Substitutions in a minibinder against a metallo-beta-lactamase domain protein

The starting design was an 84-residue helical minibinder that laid its second and third helices against a metallo-beta-lactamase domain-containing protein from Bacillota, with salt bridges spread along the interface. All structures and binding outcomes here were computed rather than measured.

Target sequence: MKVTYLNHSGFLLELEDCYIIFDYYRGELPPLNKEKEVFVFCSHVHADHYNPKIFSLLDGQGISYQAVLANDIRDKKRLSEIRHCFVEADKSYPLDHGIQLETLLSNDSGVALILKTKEGSIYHAGDLNDWYWEGDPEEDNRRLREIYHREIGRIKGRHFDLAFVPLDPRLEAHYADGILYFLENVDCDAIFPMHYWGEPAVIQRFITEYPEYRSRIKNTETAKGEEL

Starting binder: QEDRRRRRRLEELIDRIRRLRRRLERVGDGDDEAEELFDEYRDVWDDFQRAAIRSRDRDDRRAARRFYREEYRFYRRLVARFLQ

Each round made substitutions in the reference, the best binder so far, and was judged against it.

Round 1 tried Arg19→Asp, and the predicted call was better. Neither side chain at this helix 1 position held a steady target contact. Binder Tyr72 gained a hydrogen bond to target His46, so the benefit was presumably indirect. Asp19 was carried forward.

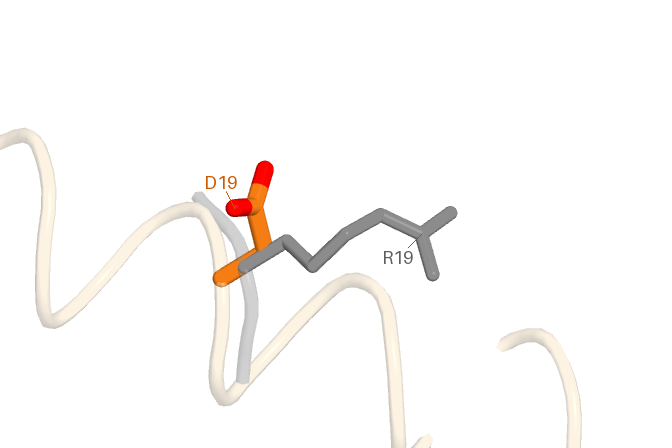
Arg19→Asp, with the old side chain gray and the new one orange; target residues, blue in close-ups, were too distant to draw. Each close-up shows one of several predicted models, with close polar atoms joined by dashes; some don't hold up in repeat predictions, and the text doesn't count them.

Owing to Arg65→Phe and Tyr68→Trp in helix 3, the modelled complex weakened greatly in round 2. Arg65 had rested on target Trp133 and paired with Asp136. Uncharged phenylalanine lay against target Arg170 and Glu172 instead, while position 68 went from grazing target Arg170 to touching Trp133. Aromatic packing may have been poor compensation for the salt bridge, and neither substitution was kept.

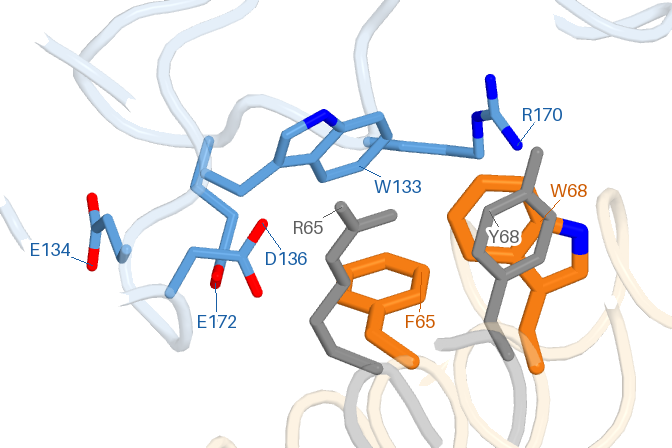
Arg65→Phe and Tyr68→Trp, with target Trp133, Asp136, Arg170 and Glu172.

Compared with the reference, the round 3 binder carrying Glu35→Lys and Asp46→Pro showed a large predicted loss of affinity and could not be placed reliably. Glu35 had no steady partner, but Asp46 had hydrogen-bonded to target Tyr25 and paired with Arg26. Proline could do neither and may also have distorted helix 2. Both were discarded.

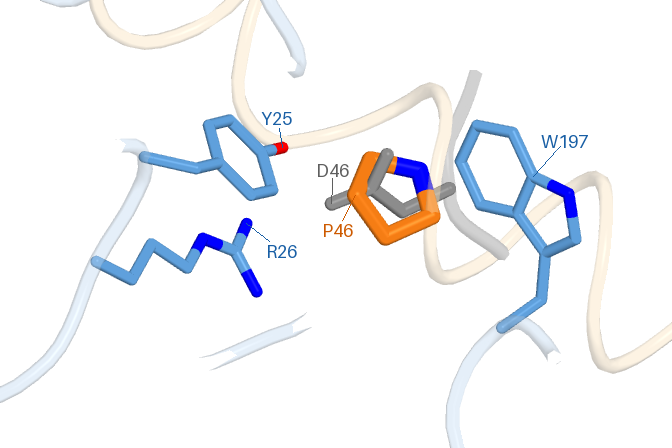
Asp46→Pro, with target Tyr25, Arg26 and Trp197.

Round 4 predicted that if Asp46→Ala, Ile53→Val and Leu83→Phe were made, binding would be compromised. Alanine still touched target Tyr25 but lost aspartate's polar bonds, and the shorter valine no longer reached target Pro169. Near the end of helix 3, position 83 exchanged target Pro52 for Val45, Tyr50, Arg74 and Asp75. The whole binder also shifted, further obscuring individual effects. The reference stood.

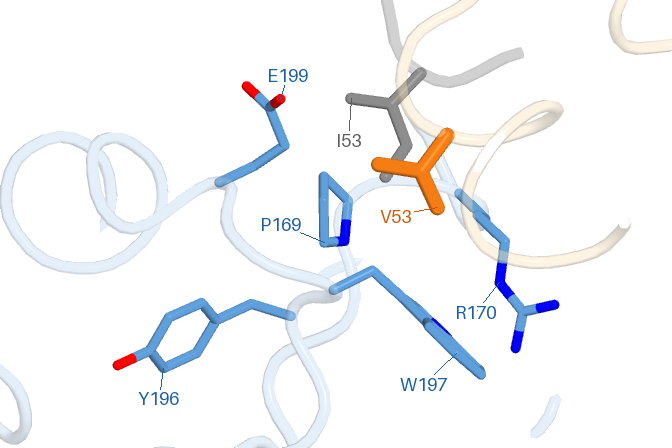
Ile53→Val, with target Pro169, Arg170, Trp197 and Glu199.

After Gln49→Val, Tyr68→Phe and Arg69→Glu in round 5, predicted affinity fell far below the reference, and no dependable binding arrangement emerged. Gln49 had hydrogen-bonded to target Arg170, which Tyr68 only brushed. Arg69 had paired with target Asp136 and Asp140, acids likely to repel a glutamate. All three were dropped.

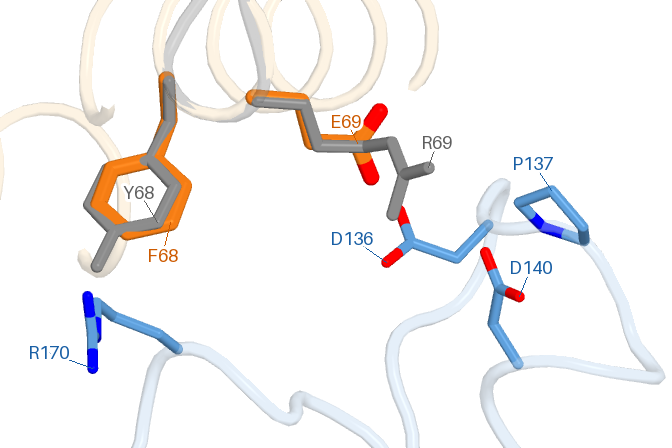
Arg69→Glu and Tyr68→Phe laid onto the earlier pose, with target Asp136, Asp140 and Arg170.

In round 6, the computed outcome of Ile53→Val, Arg54→Lys and Arg65→Tyr was a large loss, with the binder's placement uncertain. Ile53 had nestled against target Pro169 and Trp197, while Arg54 and Arg65 had paired with target Glu199 and Asp136, respectively. Lysine preserved a positive charge and tyrosine did not, but the effects could not be separated. None was retained.

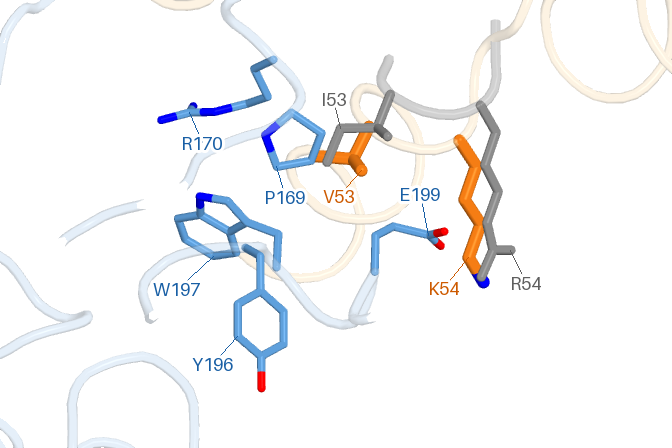
Ile53→Val and Arg54→Lys, with target Pro169, Trp197 and Glu199.

Round 7 combined Glu35→Asp, Arg50→Ile and Arg54→Asn in helix 2, and the predicted call was far worse, with no trustworthy pose. Arg50 had leaned on target Trp197, and Arg54 had paired with target Glu199. Short, neutral replacements plausibly lacked the reach and charge this loop suited. The reference was unchanged.

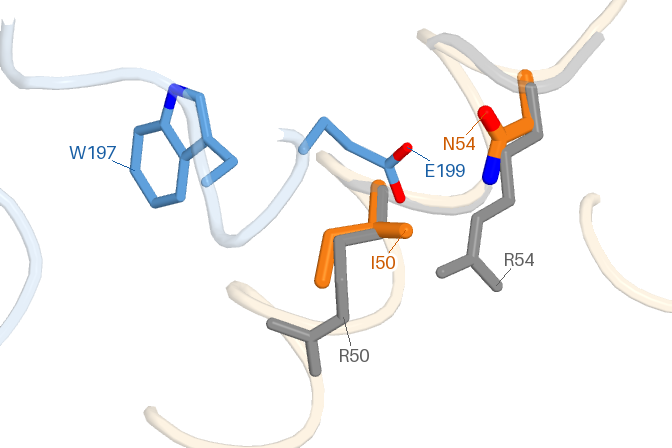
Arg50→Ile and Arg54→Asn laid onto the earlier pose, with target Trp197 and Glu199.

With Glu35→Met and Ile53→Val in round 8, the modelled complex weakened sharply, and the pair was rejected. Position 35 still had no steady partner, and valine touched the same target residues as isoleucine. Binder Gln49 stopped packing against target Arg170, but the contacts did little to explain so large a loss.

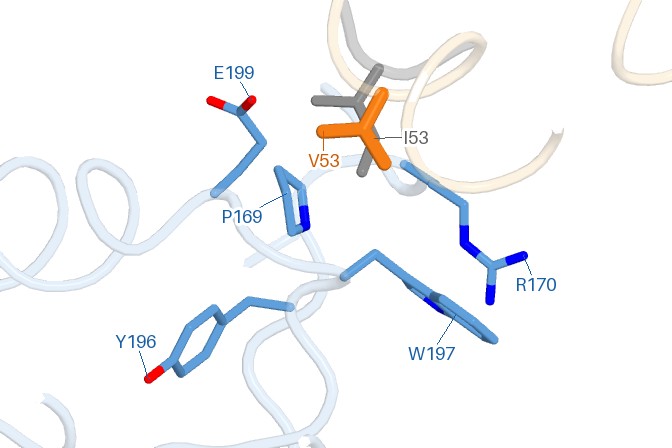
Ile53→Val, with target Pro169, Arg170, Trp197 and Glu199.

Relative to the reference, the round 9 binder carrying Asp29→Pro and Gly30→Glu showed a predicted gain in affinity. Neither position, in the loop before helix 2, had steadily touched the target. Glu30 now formed a salt bridge with target Lys77, and binder Arg42 settled against target Tyr25. Pro29 found no partner but might have stiffened the loop. Both entered the reference.

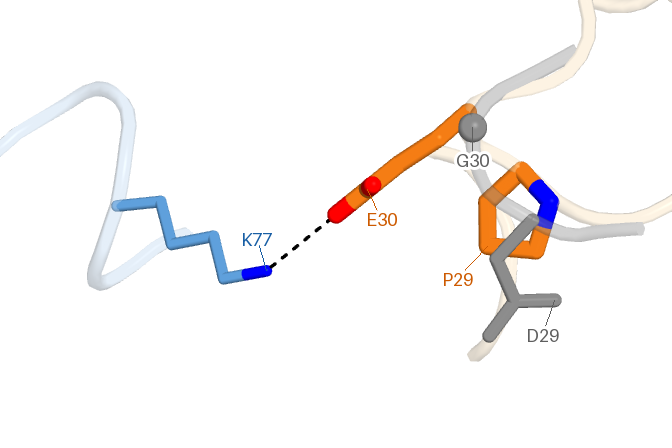
Gly30→Glu and Asp29→Pro, with target Lys77.

Round 10 predicted that if Asp39→His were made, binding would be severely compromised. This helix 2 aspartate had paired with target Lys53, whereas the largely neutral histidine made no lasting contact. As the only substitution, it suggested that the salt bridge mattered, and Asp39 stayed.

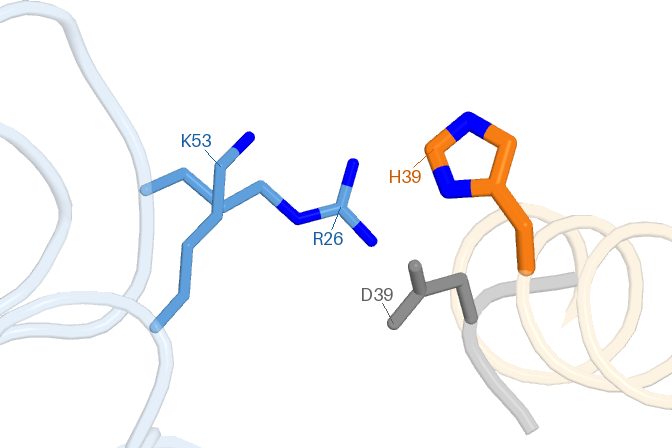
Asp39→His, with target Arg26 and Lys53.

After Trp45→Tyr in round 11, the binder showed a large loss in predicted affinity. Tyrosine touched target Trp197, whereas tryptophan had lacked a steady partner, but the pose moved and binder Arg42 lost its hydrogen bond to the backbone of target Tyr50. The bulkier tryptophan may have helped hold helix 2 in position, and it remained.

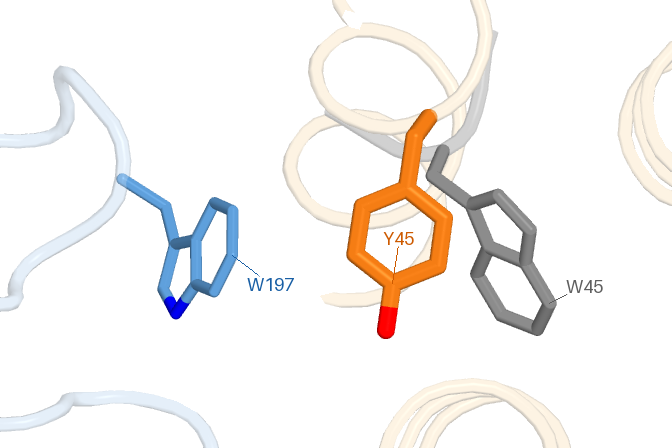
Trp45→Tyr, with target Trp197.

In round 12, the computed outcome of Arg4→Glu, Tyr72→Lys and Leu83→Phe was an improvement. Position 4, in helix 1, had no steady contact either way. In helix 3, Tyr72 had only skimmed target His46; lysine lay against it and added a salt bridge to target Asp108. Phenylalanine's broad ring traded target Pro52 for Val45, Tyr50, Ile73, Arg74 and Asp75, while its backbone hydrogen-bonded to that of target Lys76. All three were carried forward and shared the credit.

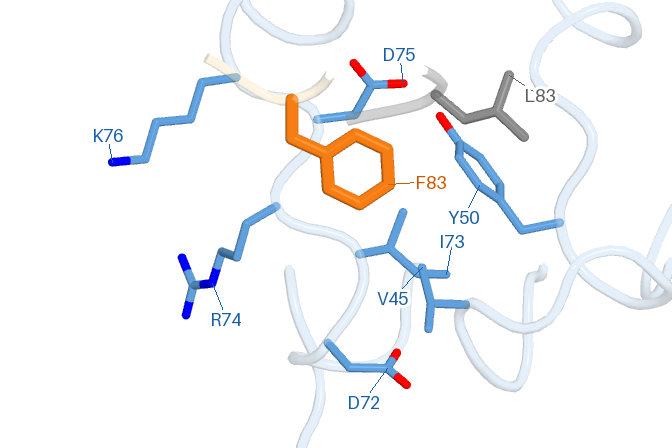
Leu83→Phe, with the old binder laid onto the new pose beside target Val45, Tyr50 and Asp72 through Lys76.

Round 13 tried Asp43→Asn, Arg50→Tyr and Arg54→Gln in helix 2, and the predicted call was worse. Positions 43 and 54 kept their target partners, Arg26 and Glu199, but salt bridges became hydrogen bonds, and position 50 moved from target Glu199 to Gly198. Neutral groups seemed to replace the charges only partly, and the set was dropped.

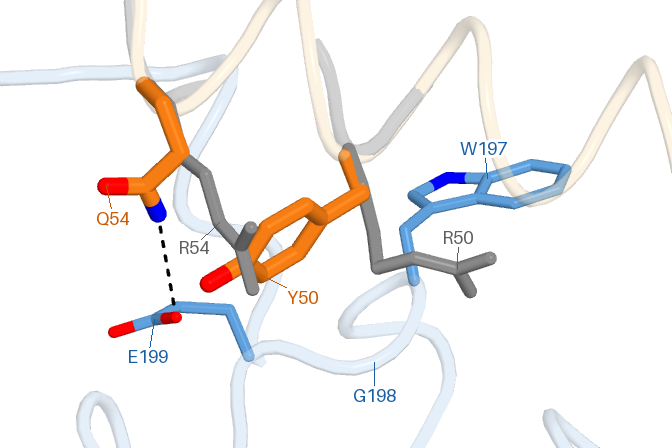
Arg50→Tyr and Arg54→Gln, with target Trp197, Gly198 and Glu199.

Owing to Phe83→Val in round 14, the modelled complex weakened greatly. Valine packed only against target Tyr50, and the backbone hydrogen bond moved from target Lys76 to Asp75. The small side chain apparently could not cover the same surface, so Phe83 stayed.

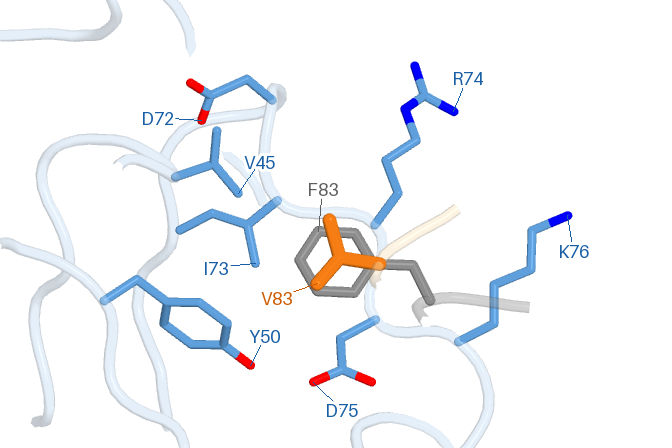
Phe83→Val, with target Val45, Tyr50 and Asp72 through Lys76.

Compared with the reference, the round 15 binder carrying Arg42→Phe and Gln49→Ser showed a steep predicted loss of affinity. Both helix 2 positions still touched the target. However, phenylalanine lacked arginine's hydrogen bonds to the backbone of target Ala47 and Tyr50, and the shorter serine lost the bond to target Arg170. Packing alone seemed insufficient, and neither was kept.

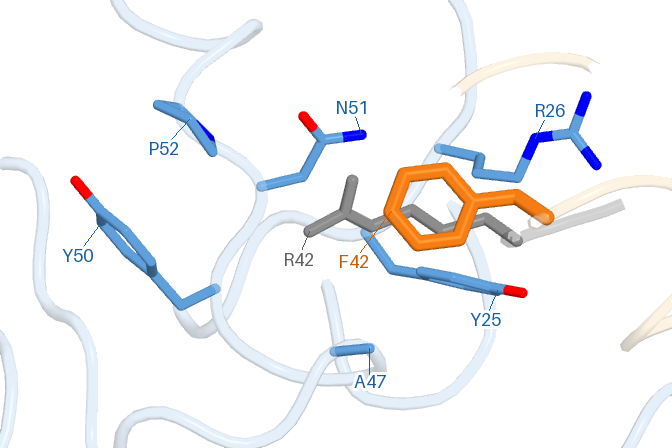
Arg42→Phe, with target Tyr25, Arg26, Ala47, Tyr50 and Asn51.

Round 16 predicted that if Arg62→Tyr and Tyr75→Asn were made in helix 3, binding would be badly compromised. Arg62 had bridged target Glu134 and Glu172, while tyrosine there held no steady contact. Tyr75 had covered target His46 and Ala47, but asparagine scarcely reached Ala47. Lost charge and lost bulk could both have contributed, and the reference stood.

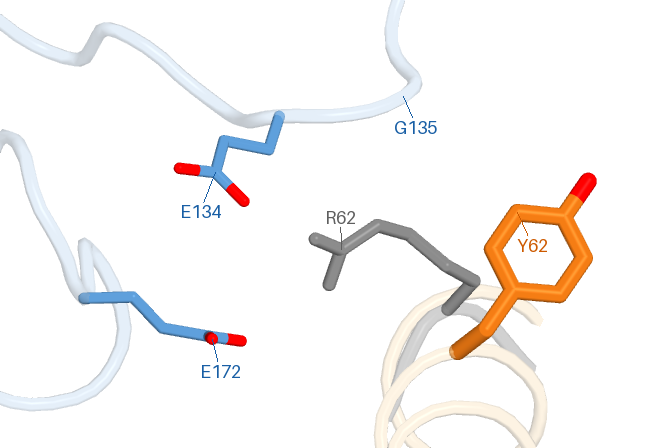
Arg62→Tyr, with target Glu134, Gly135 and Glu172.

The best design overall came from round 12 and carried Arg4→Glu, Arg19→Asp, Asp29→Pro, Gly30→Glu, Tyr72→Lys and Leu83→Phe. It was predicted to bind far better than the start, with a confidently modelled interface.

Final binder: QEDERRRRRLEELIDRIRDLRRRLERVGPEDDEAEELFDEYRDVWDDFQRAAIRSRDRDDRRAARRFYREEKRFYRRLVARFFQ

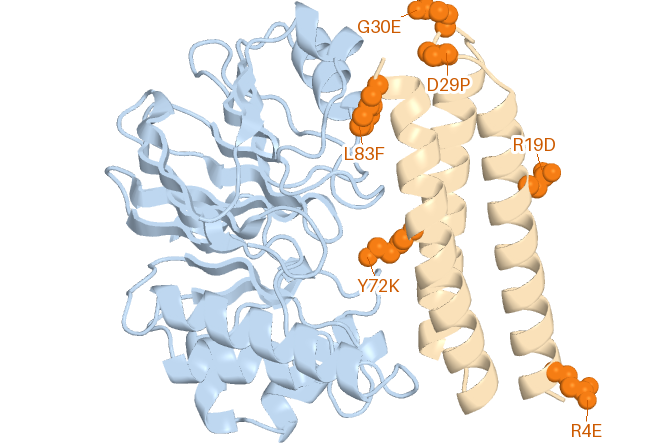
The final complex, with the target pale blue, the binder pale orange and side chains differing from the start as orange spheres.

The predictions favored a binder that matched the target's charges locally. Acids at binder positions 30, 39, 43 and 46 faced target Lys77, Lys53 and Arg26. Long, basic side chains at 54, 61, 62, 65, 69, 72 and 76 met the target's acids, including Glu199, Glu172, Glu134, Asp136 and Asp108. Binder Arg42 and Gln49 supplied hydrogen bonds. For packing, the favored binder had isoleucine at 53, tryptophan at 45, tyrosine at 75 and a large aromatic ring at 83.

The clearest things to avoid, each tested alone, were histidine at 39, tyrosine at 45 and valine at 83. Less directly, the combined substitutions argued against neutralizing or reversing paired charges, exchanging interface arginines for aromatics, shortening Ile53 and placing proline within helix 2.